Researcher: How does a minibinder grip a site where exposed hydrophobic side chains lie among charged ones? The target is PTS sugar transporter subunit IIA from Pediococcus.

Target sequence: MDSDVKCAAFIDVKVAPQKEAALATTAELLANQWSIDGKELYTSFVNREAESSTGFGDGIAIPHAKVSGLEAPVVGILTYADPVEWAAIDEQPVSLAIALIVPTKADQVHLRLLSKLARKLVDHDYAEGLRRSAHDAAQLTKQVQQALAE

Starting binder: QFEERAEELLASDSDEAIKRLFILIWAMYMMGYDDDYLEYLLDKFEKKLKKMKDPKLKRRIKRHFRDLRRGLRRRRRRRRRRRRRRRRRRR

A model of the two together, with the target as the first chain:
């Protein structure tokens, strides 16, 4: 059930203000959290980013990746201590990332979960609510789980 | 629901509405939304983009628009190949 997707939040993560540095640190943290190959995760994030920016707008990015060795999808929620340049189409730097990681053969699950997140994030009030909770890991987790449950 | 939202944004010529429309189209592309509908939206969006007043934002959105259109063409080619493989398996 999508409401049961495992989430972990990391608050005020320090990274250099470049997208590649943020993705590297994000991959390291999430790889340690769920015992994933960190190099594979980073490579998957970068390969996806090379197609087009995952900078959604309004200071939010949704980097996403497929990895081997993962049994079920997981979501990392990170706030960056300093805003990160992500080449987002609205030119806003990113302060909050919602990272979706799925098993390599879970294309349908990947699309379903990404669709649920994207639908909520186009709602300006929802996106603003996430940013207002940037200091509260439990609240961020709850808000993201609510989006996945819809 | 996304289709209803897209039509609402198409009704406004403000730079904010144009930006929001592109974000929505980009989200729909990521979700694997219907390719024919996405082409329809991109054609409408191209006309709206000409009206955008902020030259820096317009230039950035144009770059992303070209990338998205290329990505959609690649995706359509892959889907045609999958349909041909499925038809061969049914024989």

Modeller: It has to cover the target's F56, I89 and V122 while accommodating acidic loops on one side and a helix bearing R119 on the other. All structures and binding effects here come from computation, not measurement. Mutations are always in the binder, and the residues they touch are the target's. Each variant is compared with the reference, the best design so far.

Researcher: What about R5M with R20Y? R5 grazes V122, and R20 forms a salt bridge with D58.

Modeller: Predicted binding is unchanged, so the start remains the reference. M5 has no steady contact, while Y20 lies against R119 and hydrogen-bonds to it. The binder sits differently, perhaps trading one polar attachment for another.

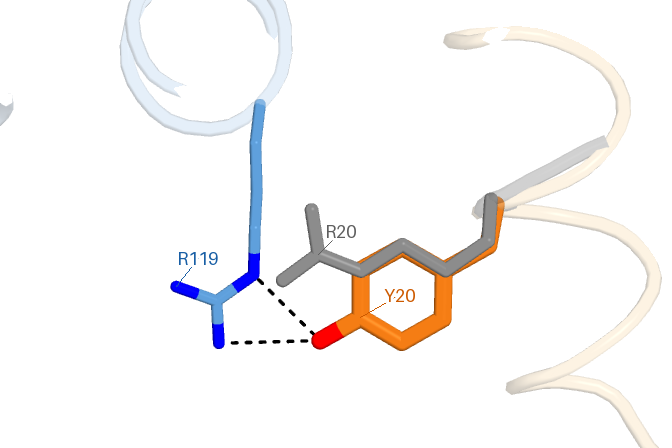
R20Y near target R119, with the old binder laid onto the new pose; old side chains are gray, new ones orange and target residues blue. Throughout, dashed lines are the polar contacts of just the one model drawn; the text follows the consensus of the predictions, so the two can differ.

Researcher: M31, in the second helix, rests on S115 and A118. What does M31R do?

Modeller: Predicted affinity falls sharply, and M31 stays. No reliable pose emerges. A long cation probably suits this largely nonpolar helix face poorly, especially near the target's R119.

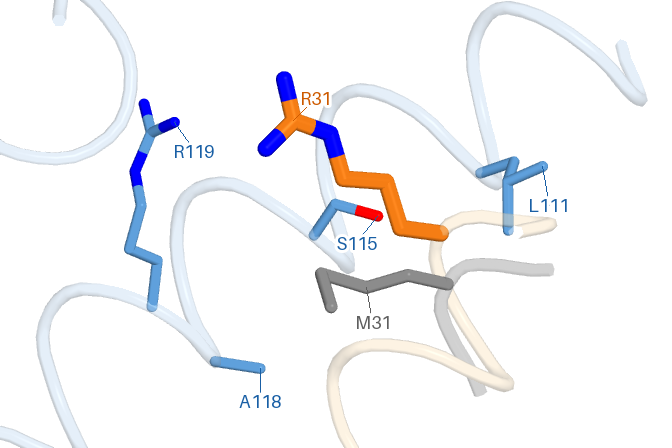
M31R with target L111, S115, A118 and R119.

Researcher: And K19H with I61L? K19 leans on D90, and I61 brushes I89.

Modeller: The pair is predicted to be harmless, but isn't adopted. In a different pose, H19 lacks a lasting contact and L61 just reaches V122, so neither seems to offer an anchor.

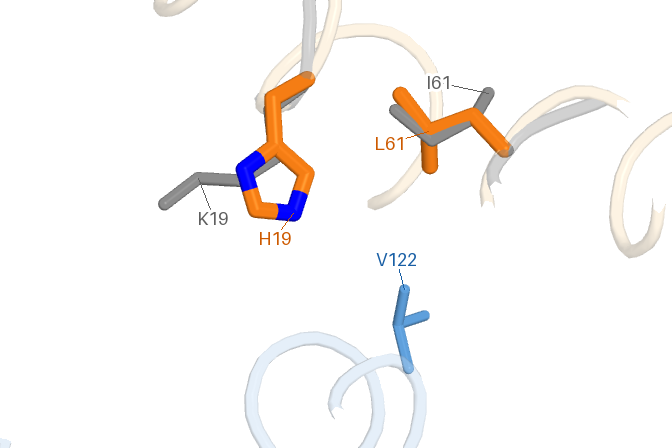
K19H and I61L with target V122, the old binder laid onto the new pose.

Researcher: How does M31V fare at that S115 and A118 contact?

Modeller: Predicted affinity is higher, making this the reference. V31 sits against L114 and S115. A compact hydrophobic group plausibly fits this helix better than flexible methionine or charged arginine.

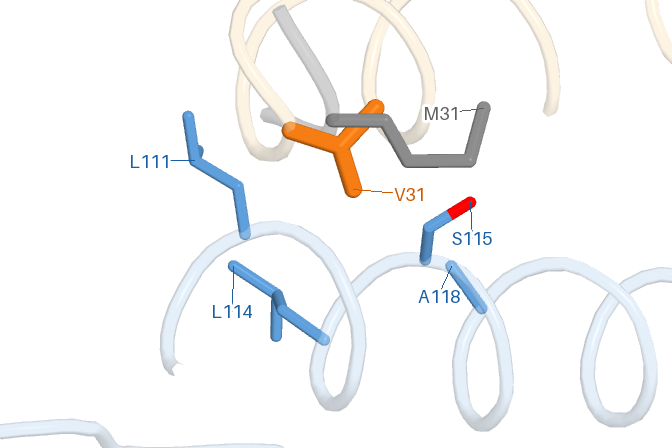
M31V with target L111, L114, S115 and A118.

Researcher: L24 touches V122, and K56 skims E91. What happens with L24F and K56R?

Modeller: Predicted binding is weaker, so both are dropped. F24 still meets V122, but R56 holds nothing steadily. The pose shifts, separating R20 from D58 and H124, and L57 from D90. The larger ring may displace the binder, though neither mutation is isolated.

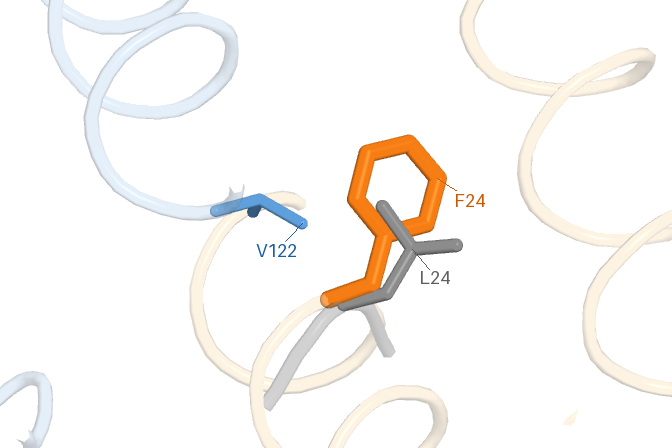
L24F with target V122.

Researcher: The binder's H64, in its fourth helix, contacts I89 and hydrogen-bonds to the A87 backbone. What about H64R?

Modeller: Predicted affinity holds level, and the reference stands. R64 keeps the I89 contact without the hydrogen bond, and its charge finds no steady partner.

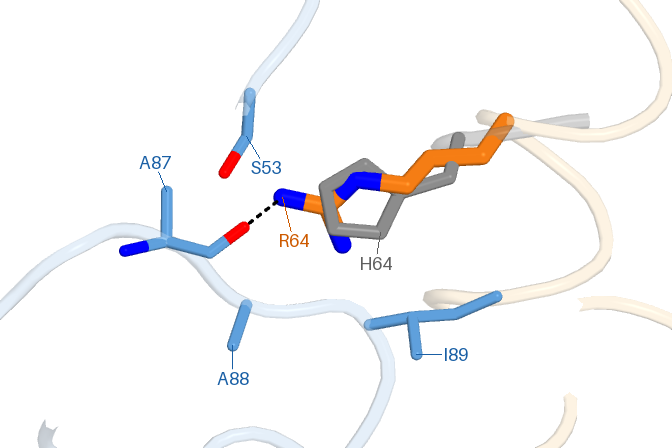
H64R with target S53, A87, A88 and I89.

Researcher: What of K19R with W26F? K19 lies against D90, while W26 touches S52 and hydrogen-bonds to the S53 backbone.

Modeller: Predicted binding is improved, and both enter the reference. R19 forms salt bridges with D58 and D90, and F26 nestles against F56 and I89. Arginine's broad charged tip can span two acids, and a phenyl ring suits hydrophobic neighbours, so either could contribute.

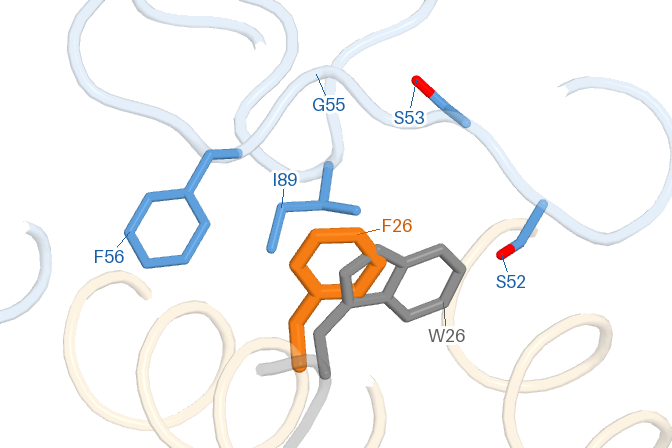
W26F with target S52, S53, G55, F56 and I89.

Researcher: A27 sits on F56, and R63 hardly reaches E91. How about A27V and R63G?

Modeller: Together they are predicted to be very harmful and are discarded. V27 adds contact with A118, but F2 and L24 lose V122, and F26 loses I89. Valine may wedge the surfaces apart, or G63, which has no steady contact, may loosen its helix.

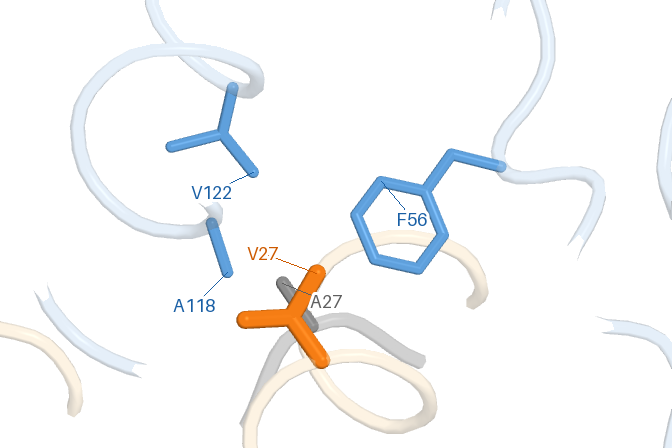
A27V with target F56, A118 and V122.

Researcher: And R20K with A27S? A27 contacts F56; R20 now pairs with D58, touches H124 and hydrogen-bonds to the V122 backbone.

Modeller: Predicted affinity is far lower, so neither is kept. The binder docks differently, with K20 unattached and S27 hydrogen-bonded to S115. Lysine may fail to replace arginine's network, or a hydroxyl may be unwelcome beside F56.

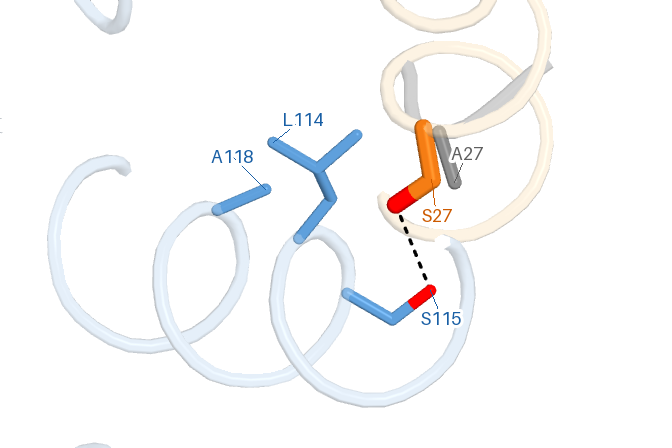
A27S with target L114, S115 and A118, the old binder laid onto the new pose.

Researcher: F2 covers R119 and V122, and A27 meets F56. What do F2W and A27G do?

Modeller: They leave predicted binding unchanged and aren't carried forward. W2 keeps the same partners, while G27 only grazes F56, A118 and V122. Shrinking position 27 seems tolerable, at least alongside tryptophan.

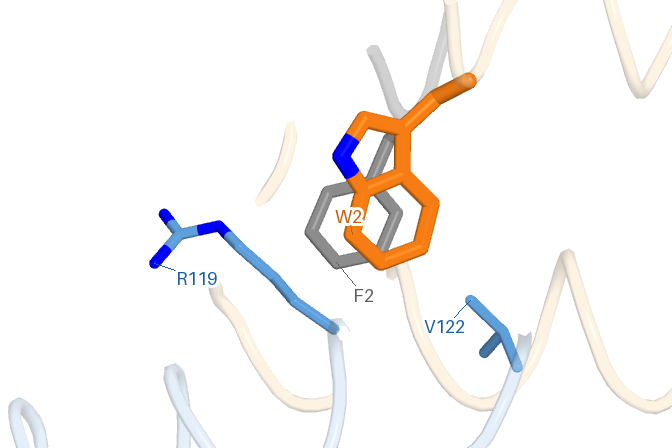
F2W with target R119 and V122.

Researcher: What about H64R in the current reference? Here the histidine touches I89 and hydrogen-bonds to E91 and the A88 backbone.

Modeller: Predicted affinity rises, and R64 joins the reference. It lies along A87, I89 and E91, bonding to the A87 backbone and forming a salt bridge with E91. The binder's R63 also pairs with E91. The intervening K19R and W26F may have positioned this helix to use the charge.

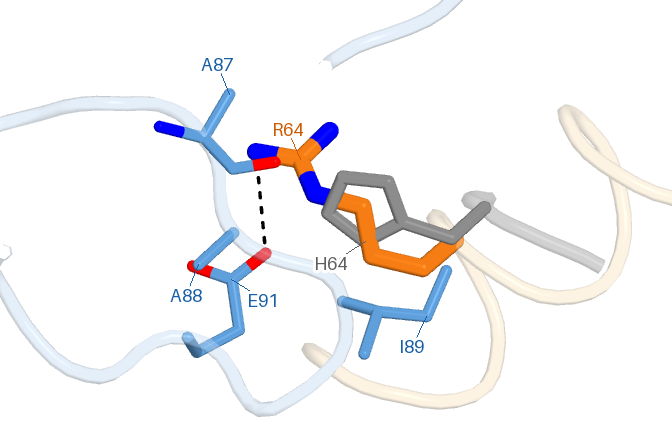
H64R with target A87, A88, I89 and E91.

Researcher: How do F22A, L57Y and R80E fare? F22 rests on I89, L57 brushes D90, and R80 has no stable partner.

Modeller: Predicted binding is stronger, and all three are retained. Yet A22 scarcely reaches I89, Y57 and E80 make no steady contact, and R19 loses both salt bridges. I23 regains I89, F2 reaches A118 and M30 meets T54, but the contacts don't clearly explain the gain.

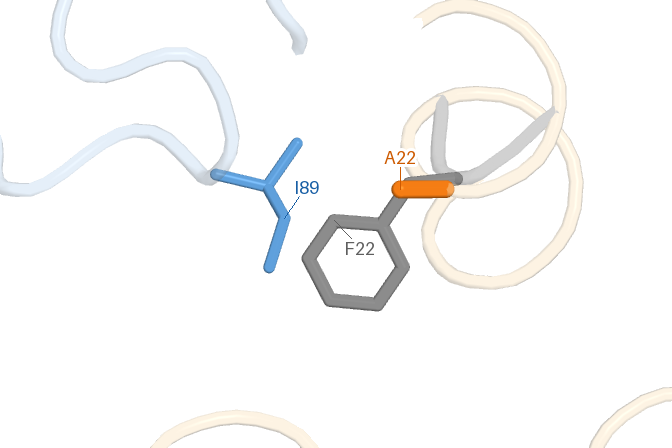
F22A with target I89.

Researcher: R20 is paired with D58. What does R20Q do alone?

Modeller: Predicted binding is greatly reduced, so arginine stays. Q20 hydrogen-bonds to H124, but the salt bridge is gone, and I23 leaves I89 and D90. The bridge probably matters in this pose, particularly with R19 disengaged; the earlier tyrosine was tolerated in another pose.

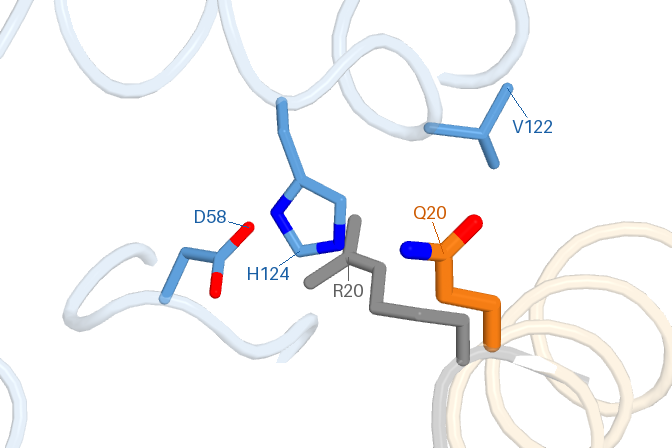
R20Q with target D58, V122 and H124.

Researcher: And F2Y, A27M and R60K? F2 touches A118, R119 and V122, A27 touches F56, and R60 pairs with E91.

Modeller: Predicted affinity drops steeply, leaving the reference in place. K60 preserves the salt bridge. M27 extends to A118 and V122, while Y2 keeps only R119. Crowding at 27 is a plausible cause, though the mutations can't be separated.

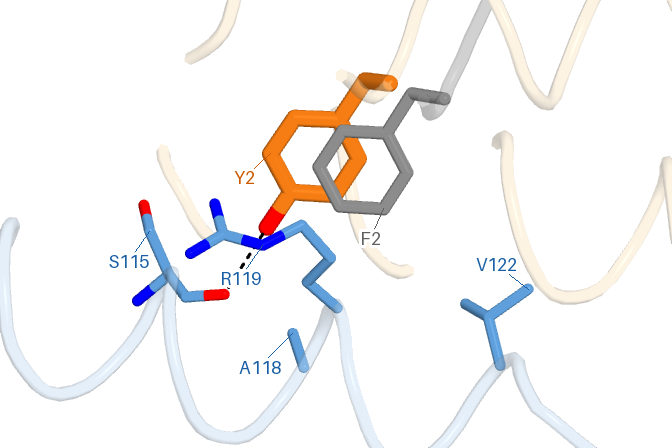
F2Y with target S115, A118, R119 and V122.

Researcher: What about A22L with G71L? A22 is just within reach of I89, and G71 has no regular contact.

Modeller: The pair is predicted to be helpful and becomes the reference. L22 settles on I89, L71 meets S52, and R19 recovers both salt bridges. Leucine may fill space at 22, steady the helix at 71, or both.

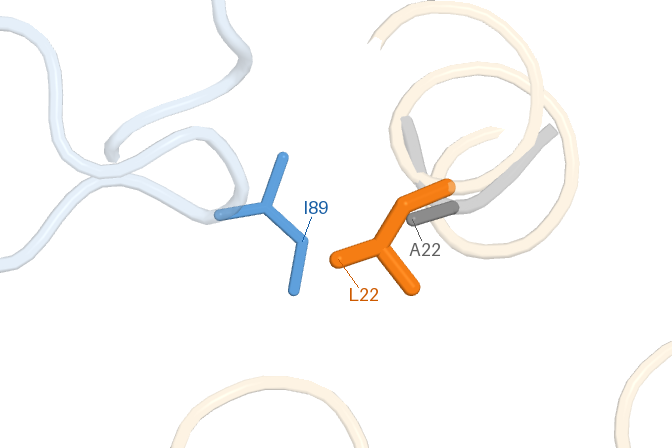
A22L with target I89.

Researcher: Which design is best overall?

Modeller: That last variant, with a confidently modelled interface and much higher predicted affinity than the start.

Final binder: QFEERAEELLASDSDEAIRRLLILIFAMYMVGYDDDYLEYLLDKFEKKLKKMKDPKYKRRIKRRFRDLRRLLRRRRRRRERRRRRRRRRRR

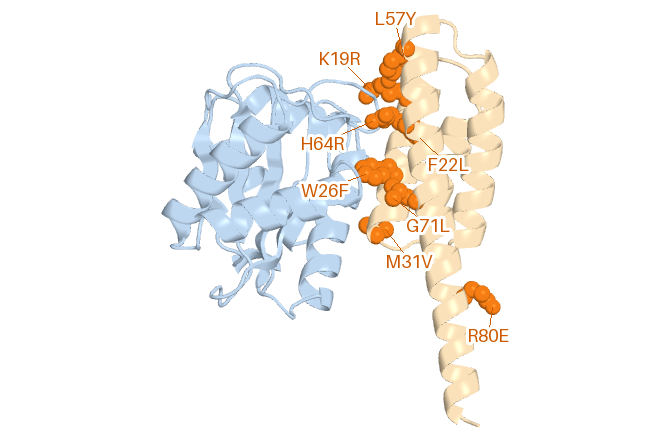
The final complex, with the target pale blue, the binder pale orange and side chains that differ from the start as orange spheres.

Researcher: So what does this target want?

Modeller: The predictions favor a hydrophobic centre on the binder's second helix: L22, I23, F26, A27 and M30 over the target's F56 and I89, and compact V31 against S115. F2 and L24 cover V122. Around that centre they favor arginines, with R19 facing D58 and D90, and R60 and R64 facing E91. R20 is worth keeping too, although its final contact is with H124 rather than D58.

They disfavor arginine at 31 and glutamine at 20. Position 27 seems best kept tiny, since every variant enlarging it has much weaker predicted binding, though each carries other mutations too.